The target was a DUF3841 domain-containing protein from Nocardia, possibly represented here by just one domain. Its site was largely helical, with flanking loops that mixed aromatic side chains and accessible backbone.

Target sequence: MCSVGGLLMLRGSGVARHLAKVGWVRLWTLQAPEVVATVRHSGVYRADWDLVVGNWRGAYADMVAEMGRRGIDCGGAPPVWCWPGRGWRRGAVRQSASMLLGDHEWAHGRWLLKLDVPAEVAMATSYAVWNDYLGYATGFQDQPERMDWSGRKTWEFDEIQVCIPELWREWVVRARPYPPDAETVARIEADPFLRDLYVPACVGRWGVTIRGRLGTGVRS

The starting design, an 87-residue minibinder: MITLKLIKALKKSGDKKRYEAQKFFFIFMNDFAQQTLYYYSKGKLDKETFKRFAKDEFDRKFPDFEDRELFDELLDKYADKLFKNGF

The binder's second helix lay across the site, meeting target residues Trp56, His104, Tyr127, Asn131 and Trp155. Every structure and binding effect described here came from computation, not experiment. Each design was made from, and compared with, the best one so far, called the baseline. Mutations always refer to the binder.

## Design 1

Following Phe24→Gln, Ile27→His, Leu37→Gly and Lys61→Glu, the complex showed severely impaired predicted binding. Ile27 had rested against the target's Tyr127, Ala128 and Asn131, Leu37 had covered target residues Leu51 to Val53, and Lys61 had hydrogen-bonded to target backbone. Lost hydrophobic surface and a reversed charge could both have hurt, but the mutant could not be placed reliably, leaving the cause uncertain.

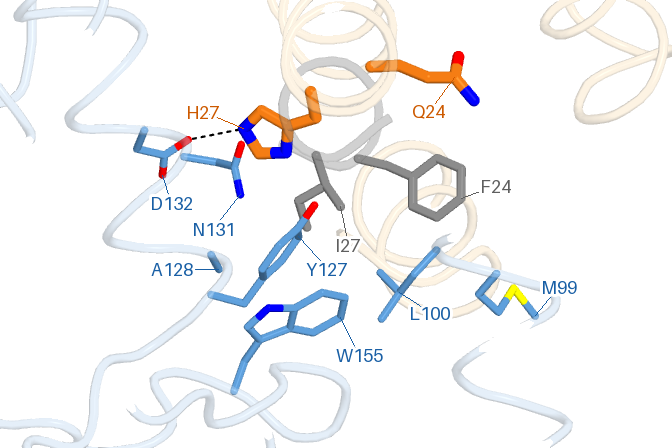
Ile27→His and Phe24→Gln near target Met99, Tyr127, Asn131 and Trp155, with old side chains gray, new ones orange and target residues blue. Each close-up shows one of several predicted models, with close polar atoms joined by dashes; a bond that most other predictions lack is treated as absent in the text.

## Design 2

With Ile2→Leu, Leu4→Glu and Tyr39→Leu, predicted affinity for the target increased. In the first helix, Leu2 gained a contact with the target's Met99, while Glu4 only grazed the target. Leu39 kept tyrosine's packing against the target's His104, Phe193 and Leu197, suggesting that this patch did not require an aromatic partner. No mutation could be credited alone, and all three entered the baseline.

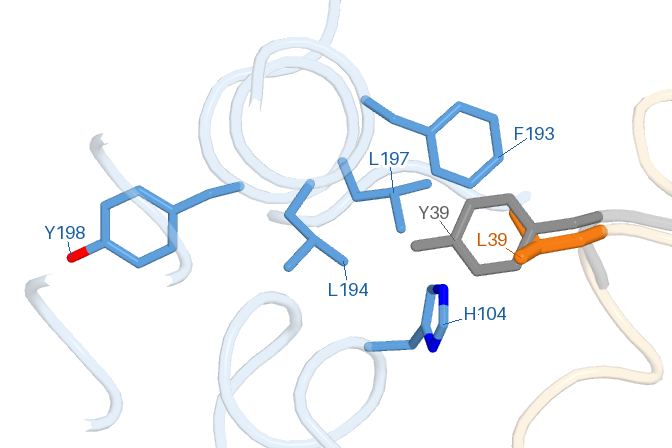
Tyr39→Leu beside target His104, Phe193 and Leu197.

## Design 3

With Glu57→Arg and Phe87→Trp, modelled binding came out weaker than for the baseline. Like the glutamate before it, the arginine in the third helix merely brushed the target near Gly102. At the binder's C-terminus, tryptophan kept a backbone hydrogen bond to the target's Gly54 but lost phenylalanine's packing on target Val53, perhaps because the larger ring fitted poorly.

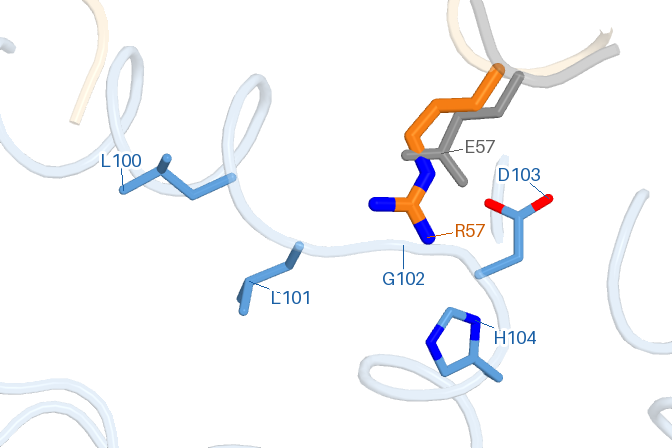
Glu57→Arg beside target residues Leu100 to His104.

## Design 4

Following Asp31→Tyr, Gln34→Glu, Leu39→Ile and Glu57→Asp, the target was predicted to be bound less well than by the baseline. Tyr31 gave up aspartate's hydrogen bond to the target's Tyr127 for contacts with target Leu100 and Glu105. Glu34, lacking glutamine's amide donor, lost the bond to the backbone of target Leu51 and bonded to target Tyr60 instead. Ile39 no longer reached the target's Leu197. The new contacts apparently did not repay these losses.

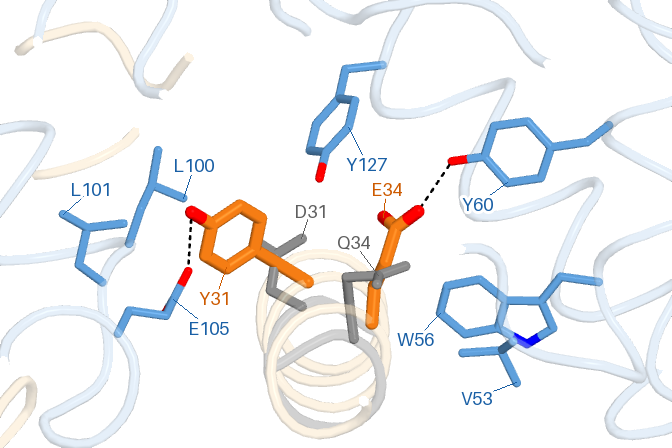
Gln34→Glu and Asp31→Tyr among target Trp56, Tyr60, Leu100, Glu105 and Tyr127.

## Design 5

Following Tyr38→Pro and Phe53→Arg, the complex showed improved binding in the prediction. Phe53, in the third helix, had simply leaned on the target's Phe193. Arginine kept that contact and added a hydrogen bond to target His104 and a salt bridge to target Asp191, plausibly suiting a spot where an aromatic ring neighbored an acid. Pro38 lost tyrosine's contact with target Gly215. Both mutations were carried forward.

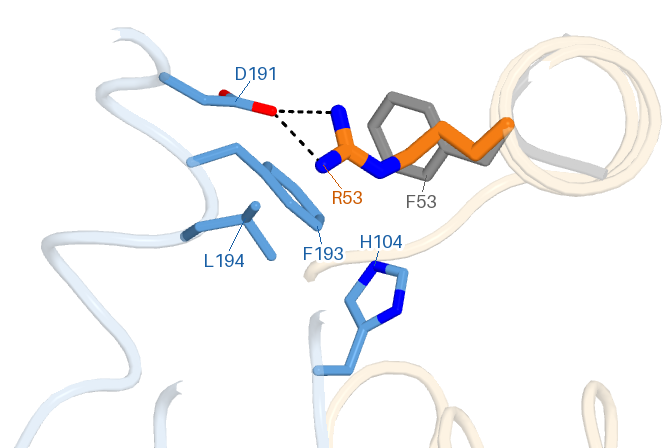
Phe53→Arg beside target His104, Asp191 and Phe193.

## Design 6

With Lys16→Arg, Ile27→Val and Tyr78→Ser, expected affinity fell sharply. The shorter Val27 kept the target's Asn131 but no longer reached its Tyr127 or Ala128. In the fourth helix, Ser78 hardly met target Phe140, against which tyrosine had packed. Since position 16 had contributed little contact, the two smaller side chains were the likelier causes.

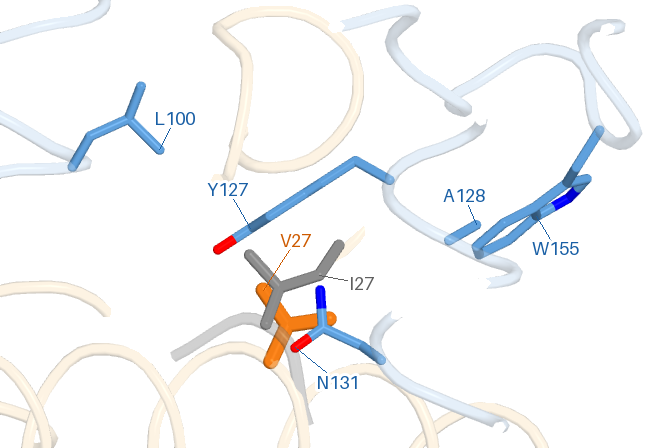
Ile27→Val near target Tyr127, Ala128 and Asn131.

## Design 7

With Met1→His, Gln22→His, Asn30→Val and Glu57→Asn, computed binding came out far weaker than for the baseline. Asn30, midway along the second helix, had hydrogen-bonded to both the side chain and backbone of the target's Asn131. Valine still touched target Trp56 and Leu134, but its side chain could form no such bonds. His22 also lost glutamine's bond to target Gln141, so the missing polar contacts may have acted together.

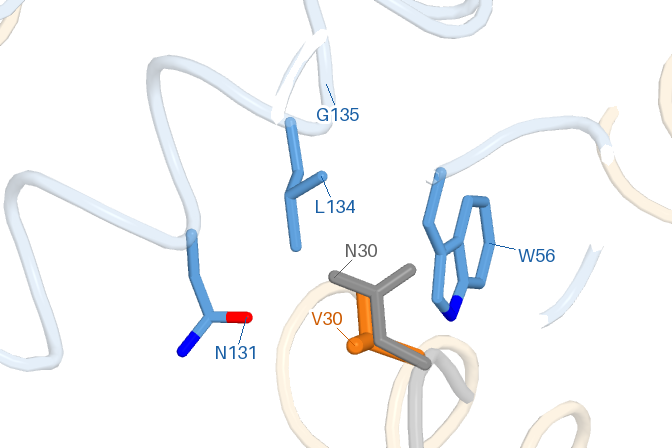
Asn30→Val among target Trp56, Asn131 and Leu134.

## Design 8

Following Leu2→Ile, Glu4→Leu, Leu39→Tyr and Arg53→Phe, the target was expected to be bound worse than by the baseline. These reversions left Pro38 as the only change from the start. Phe53 packed against the target's His104 and Phe193 but could not replace arginine's hydrogen bond or its salt bridge to target Asp191. That was consistent with a role for Arg53, although the other reversions could have mattered too.

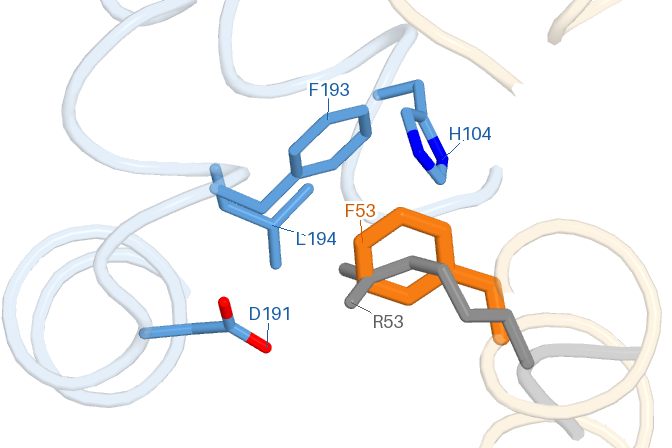
Arg53→Phe beside target His104, Asp191 and Phe193.

## Design 9

Following Ile27→Leu, Leu82→Gly and Asn85→Leu, the modelled complex showed impaired binding. Leu27 retained the target's Tyr127 and Asn131 but not its Ala128, and the binder's Gln35 lost its hydrogen bonds to target His104. Positions 82 and 85 had only skimmed the target, though glycine may have loosened the fourth helix.

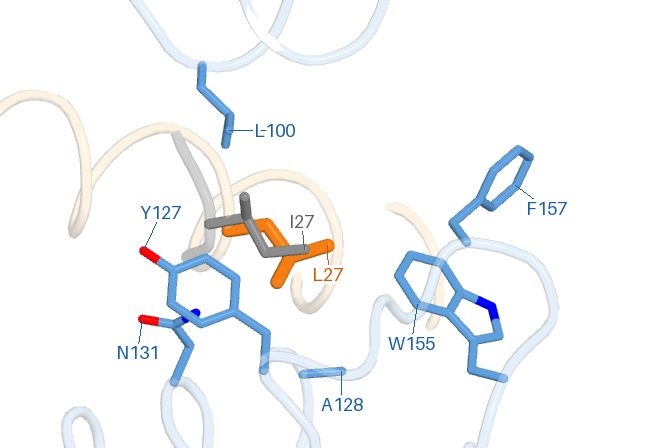
Ile27→Leu near target Tyr127, Ala128, Asn131 and Trp155.

## Design 10

With Ile27→Leu and Phe32→Leu, affinity was predicted to decrease. Leu27 again missed the target's Ala128, and Leu32 lost phenylalanine's packing on target His104. The binder's Gln35 and Arg53 also stopped hydrogen-bonding to that histidine. Isoleucine and leucine are equal in size, so the repeated decline hinted that branching mattered at position 27, though that mutation was never tested alone.

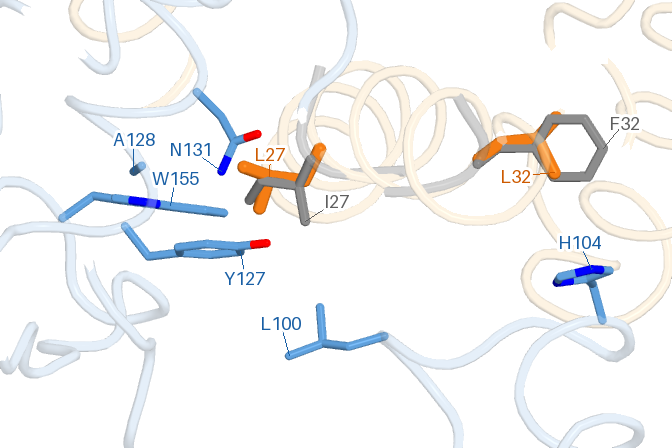
Ile27→Leu and Phe32→Leu with target His104, Tyr127, Ala128 and Asn131.

## Design 11

With Glu20→Asp, Phe26→Thr, Gln35→Glu and Leu37→Tyr, predicted binding came out stronger than for the baseline. All four lay in the second helix. Asp20 hydrogen-bonded to the target's Trp155 and no longer crowded the like charge of target Glu156. Thr26 traded broad packing for a bond to target Gln141.

Glu35 added a bond to the backbone of target Asp103, despite sitting near the target's acidic Glu105. Tyr37 preserved packing on target Leu51 to Val53 while bonding to target Arg57. The added hydrogen bonds plausibly drove the gain, and the whole set joined the baseline.

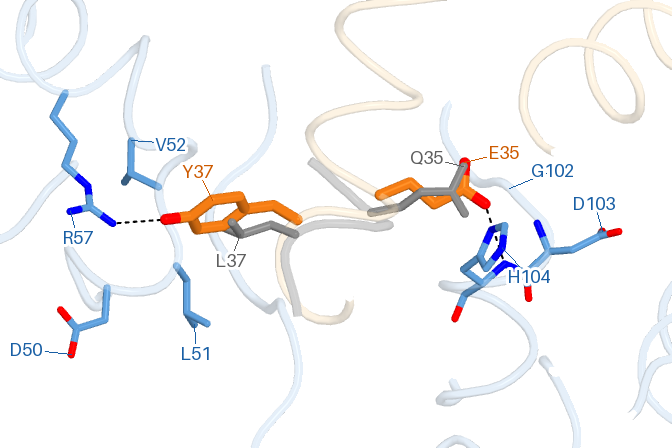
Gln35→Glu and Leu37→Tyr with target Leu51, Val52, Arg57, Asp103 and His104.

## Design 12

Following Asp31→Tyr, Gln34→Glu and Phe87→Met, the target was predicted to be held less tightly than by the baseline. The hydrogen bonds from positions 31 and 34 to the target's Tyr127 and Leu51 disappeared again, with Tyr31 lying against target Leu100 to Gly102. Met87 made no lasting contact, whereas phenylalanine had packed on target Val53 and paired its backbone with target Gly54 and Asn55. These combined losses probably explained the decline.

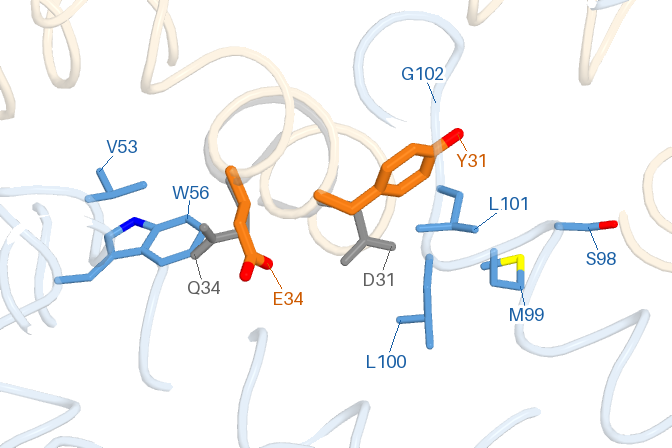
Asp31→Tyr and Gln34→Glu near target Trp56, Leu100, Leu101 and Gly102.

## Design 13

Following Ile7→Ala and Lys81→Gln, the complex showed essentially unchanged predicted binding. Neither side chain at position 7 engaged the target. Gln81 packed against the target's Thr138 and Gly139 just as lysine had, suggesting that this contact needed no positive charge. The baseline was retained.

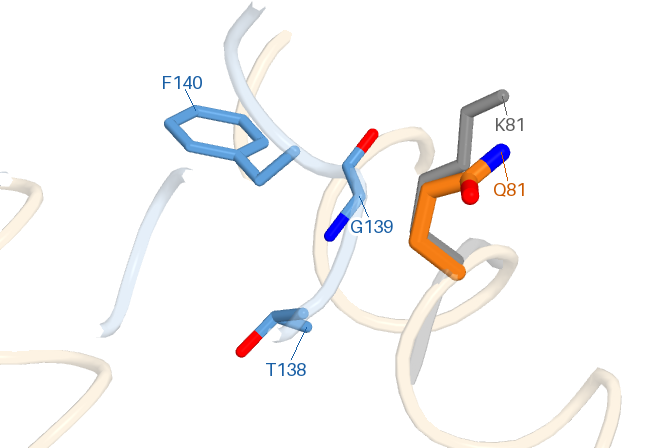
Lys81→Gln beside target Thr138, Gly139 and Phe140.

## Design 14

With Thr26→Ile, Asp31→Tyr, Gln34→Glu and Arg53→Ile, expected affinity stayed about level. Ile26 exchanged the bond to the target's Gln141 for packing on its Gly135 and Phe140. Ile53 lost the salt bridge and moved against target Leu197. Tyr31 and Glu34 once more lost their original hydrogen bonds, with Tyr31 bonding to target Glu105.

New hydrophobic contacts may have compensated, so Asp31, Gln34 and Arg53 did not appear indispensable. The mutations were not kept.

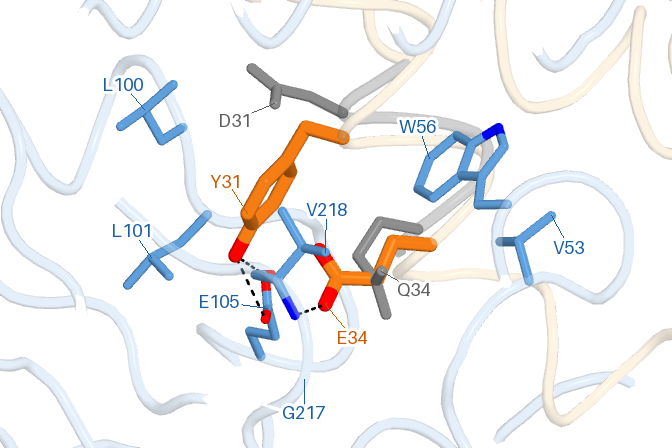
Gln34→Glu and Asp31→Tyr near target Trp56, Leu100, Leu101 and Glu105.

## Design 15

With Thr3→Ser, Lys81→Gln and Phe87→Met, computed binding came out about equal to the baseline, which stayed in place. Position 3 had no stable contact before or after, and Gln81 extended its packing to the target's Phe140. Met87 lost target Val53 but this time kept the backbone bonds to target Gly54 and Asn55, which may have mattered more than the ring.

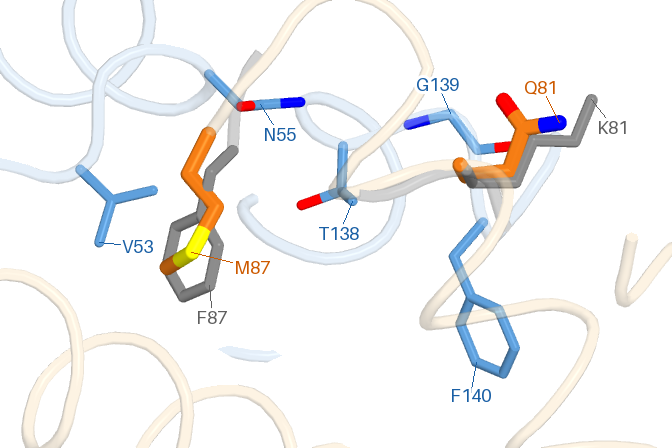
Lys81→Gln and Phe87→Met with target Val53, Asn55, Thr138 and Phe140.

## Design 16

Following Phe24→Leu and Phe87→Met, the target was predicted to be bound about as well as by the baseline. Leu24 lost most of phenylalanine's packing on the target's Trp155 and Phe157, but the binder's Leu6 took up contact with both rings, possibly compensating. Met87 again preserved the backbone pairing. Neither mutation was adopted.

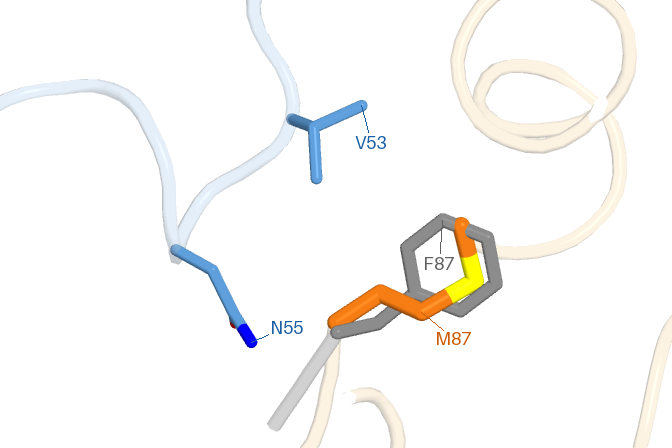
Phe87→Met beside target Val53 and Asn55.

## Design 17

Following Lys5→Ile, Asn30→Met, Thr36→Asp and Arg60→Tyr, the complex showed greatly impaired predicted binding. Met30 packed where asparagine had but, like valine earlier, lost the hydrogen bonds to the target's Asn131. Replacing Lys5 and Arg60 removed salt bridges to target Glu159 and Asp103, respectively, and Asp36 lost threonine's contact with target His104. Any of these could have contributed.

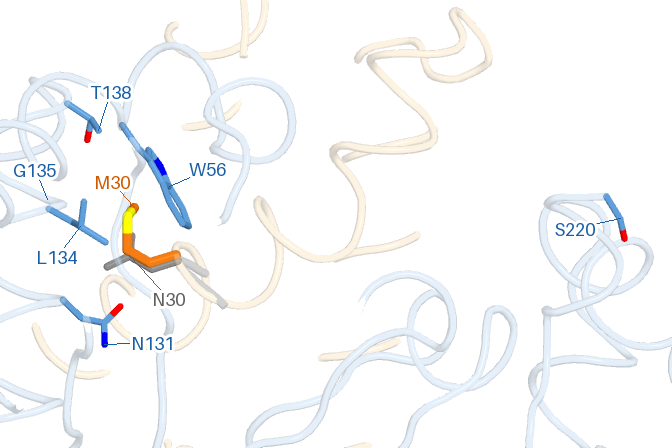
Asn30→Met among target Trp56, Asn131 and Leu134.

## The best design and its lessons

Design 11 was the best overall, with a confidently modelled interface and far better predicted binding than the start. It carried Ile2→Leu, Leu4→Glu, Glu20→Asp, Phe26→Thr, Gln35→Glu, Leu37→Tyr, Tyr38→Pro, Tyr39→Leu and Phe53→Arg.

Its sequence: MLTEKLIKALKKSGDKKRYDAQKFFTIFMNDFAQETYPLYSKGKLDKETFKRRAKDEFDRKFPDFEDRELFDELLDKYADKLFKNGF

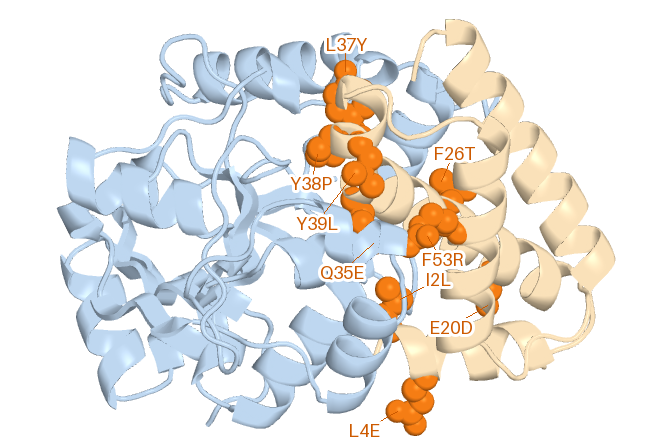
The whole final complex, with the target pale blue, the binder pale orange and side chains that differ from the start as orange spheres.

Because mutations came in groups, the lessons for single positions remained inferences. The predictions favored a second helix anchored by Ile27 against the target's Tyr127 and Asn131, and by Asn30 hydrogen-bonding to that same asparagine. Every design that replaced either fared worse.

Around the target's His104, Asp191 and Phe193, they favored a mixture of packing and polar groups: Phe32, Glu35, Thr36, Leu39 and Arg53 on the binder. They also favored a tyrosine at 37 that could both pack and hydrogen-bond, a large side chain at 78 against target Phe140, and basic residues at 5 and 60 facing target acids. Asp31 and Gln34 were the safer choices at their positions, while 3, 7 and 81 tolerated the changes tried, and 87 accepted methionine when its backbone pairing survived.

The changes to avoid, by these predictions, were shrinking or reshaping the packing side chains at 27 and 78, making position 30 hydrophobic, and giving up hydrogen bonds or salt bridges without compensating contacts.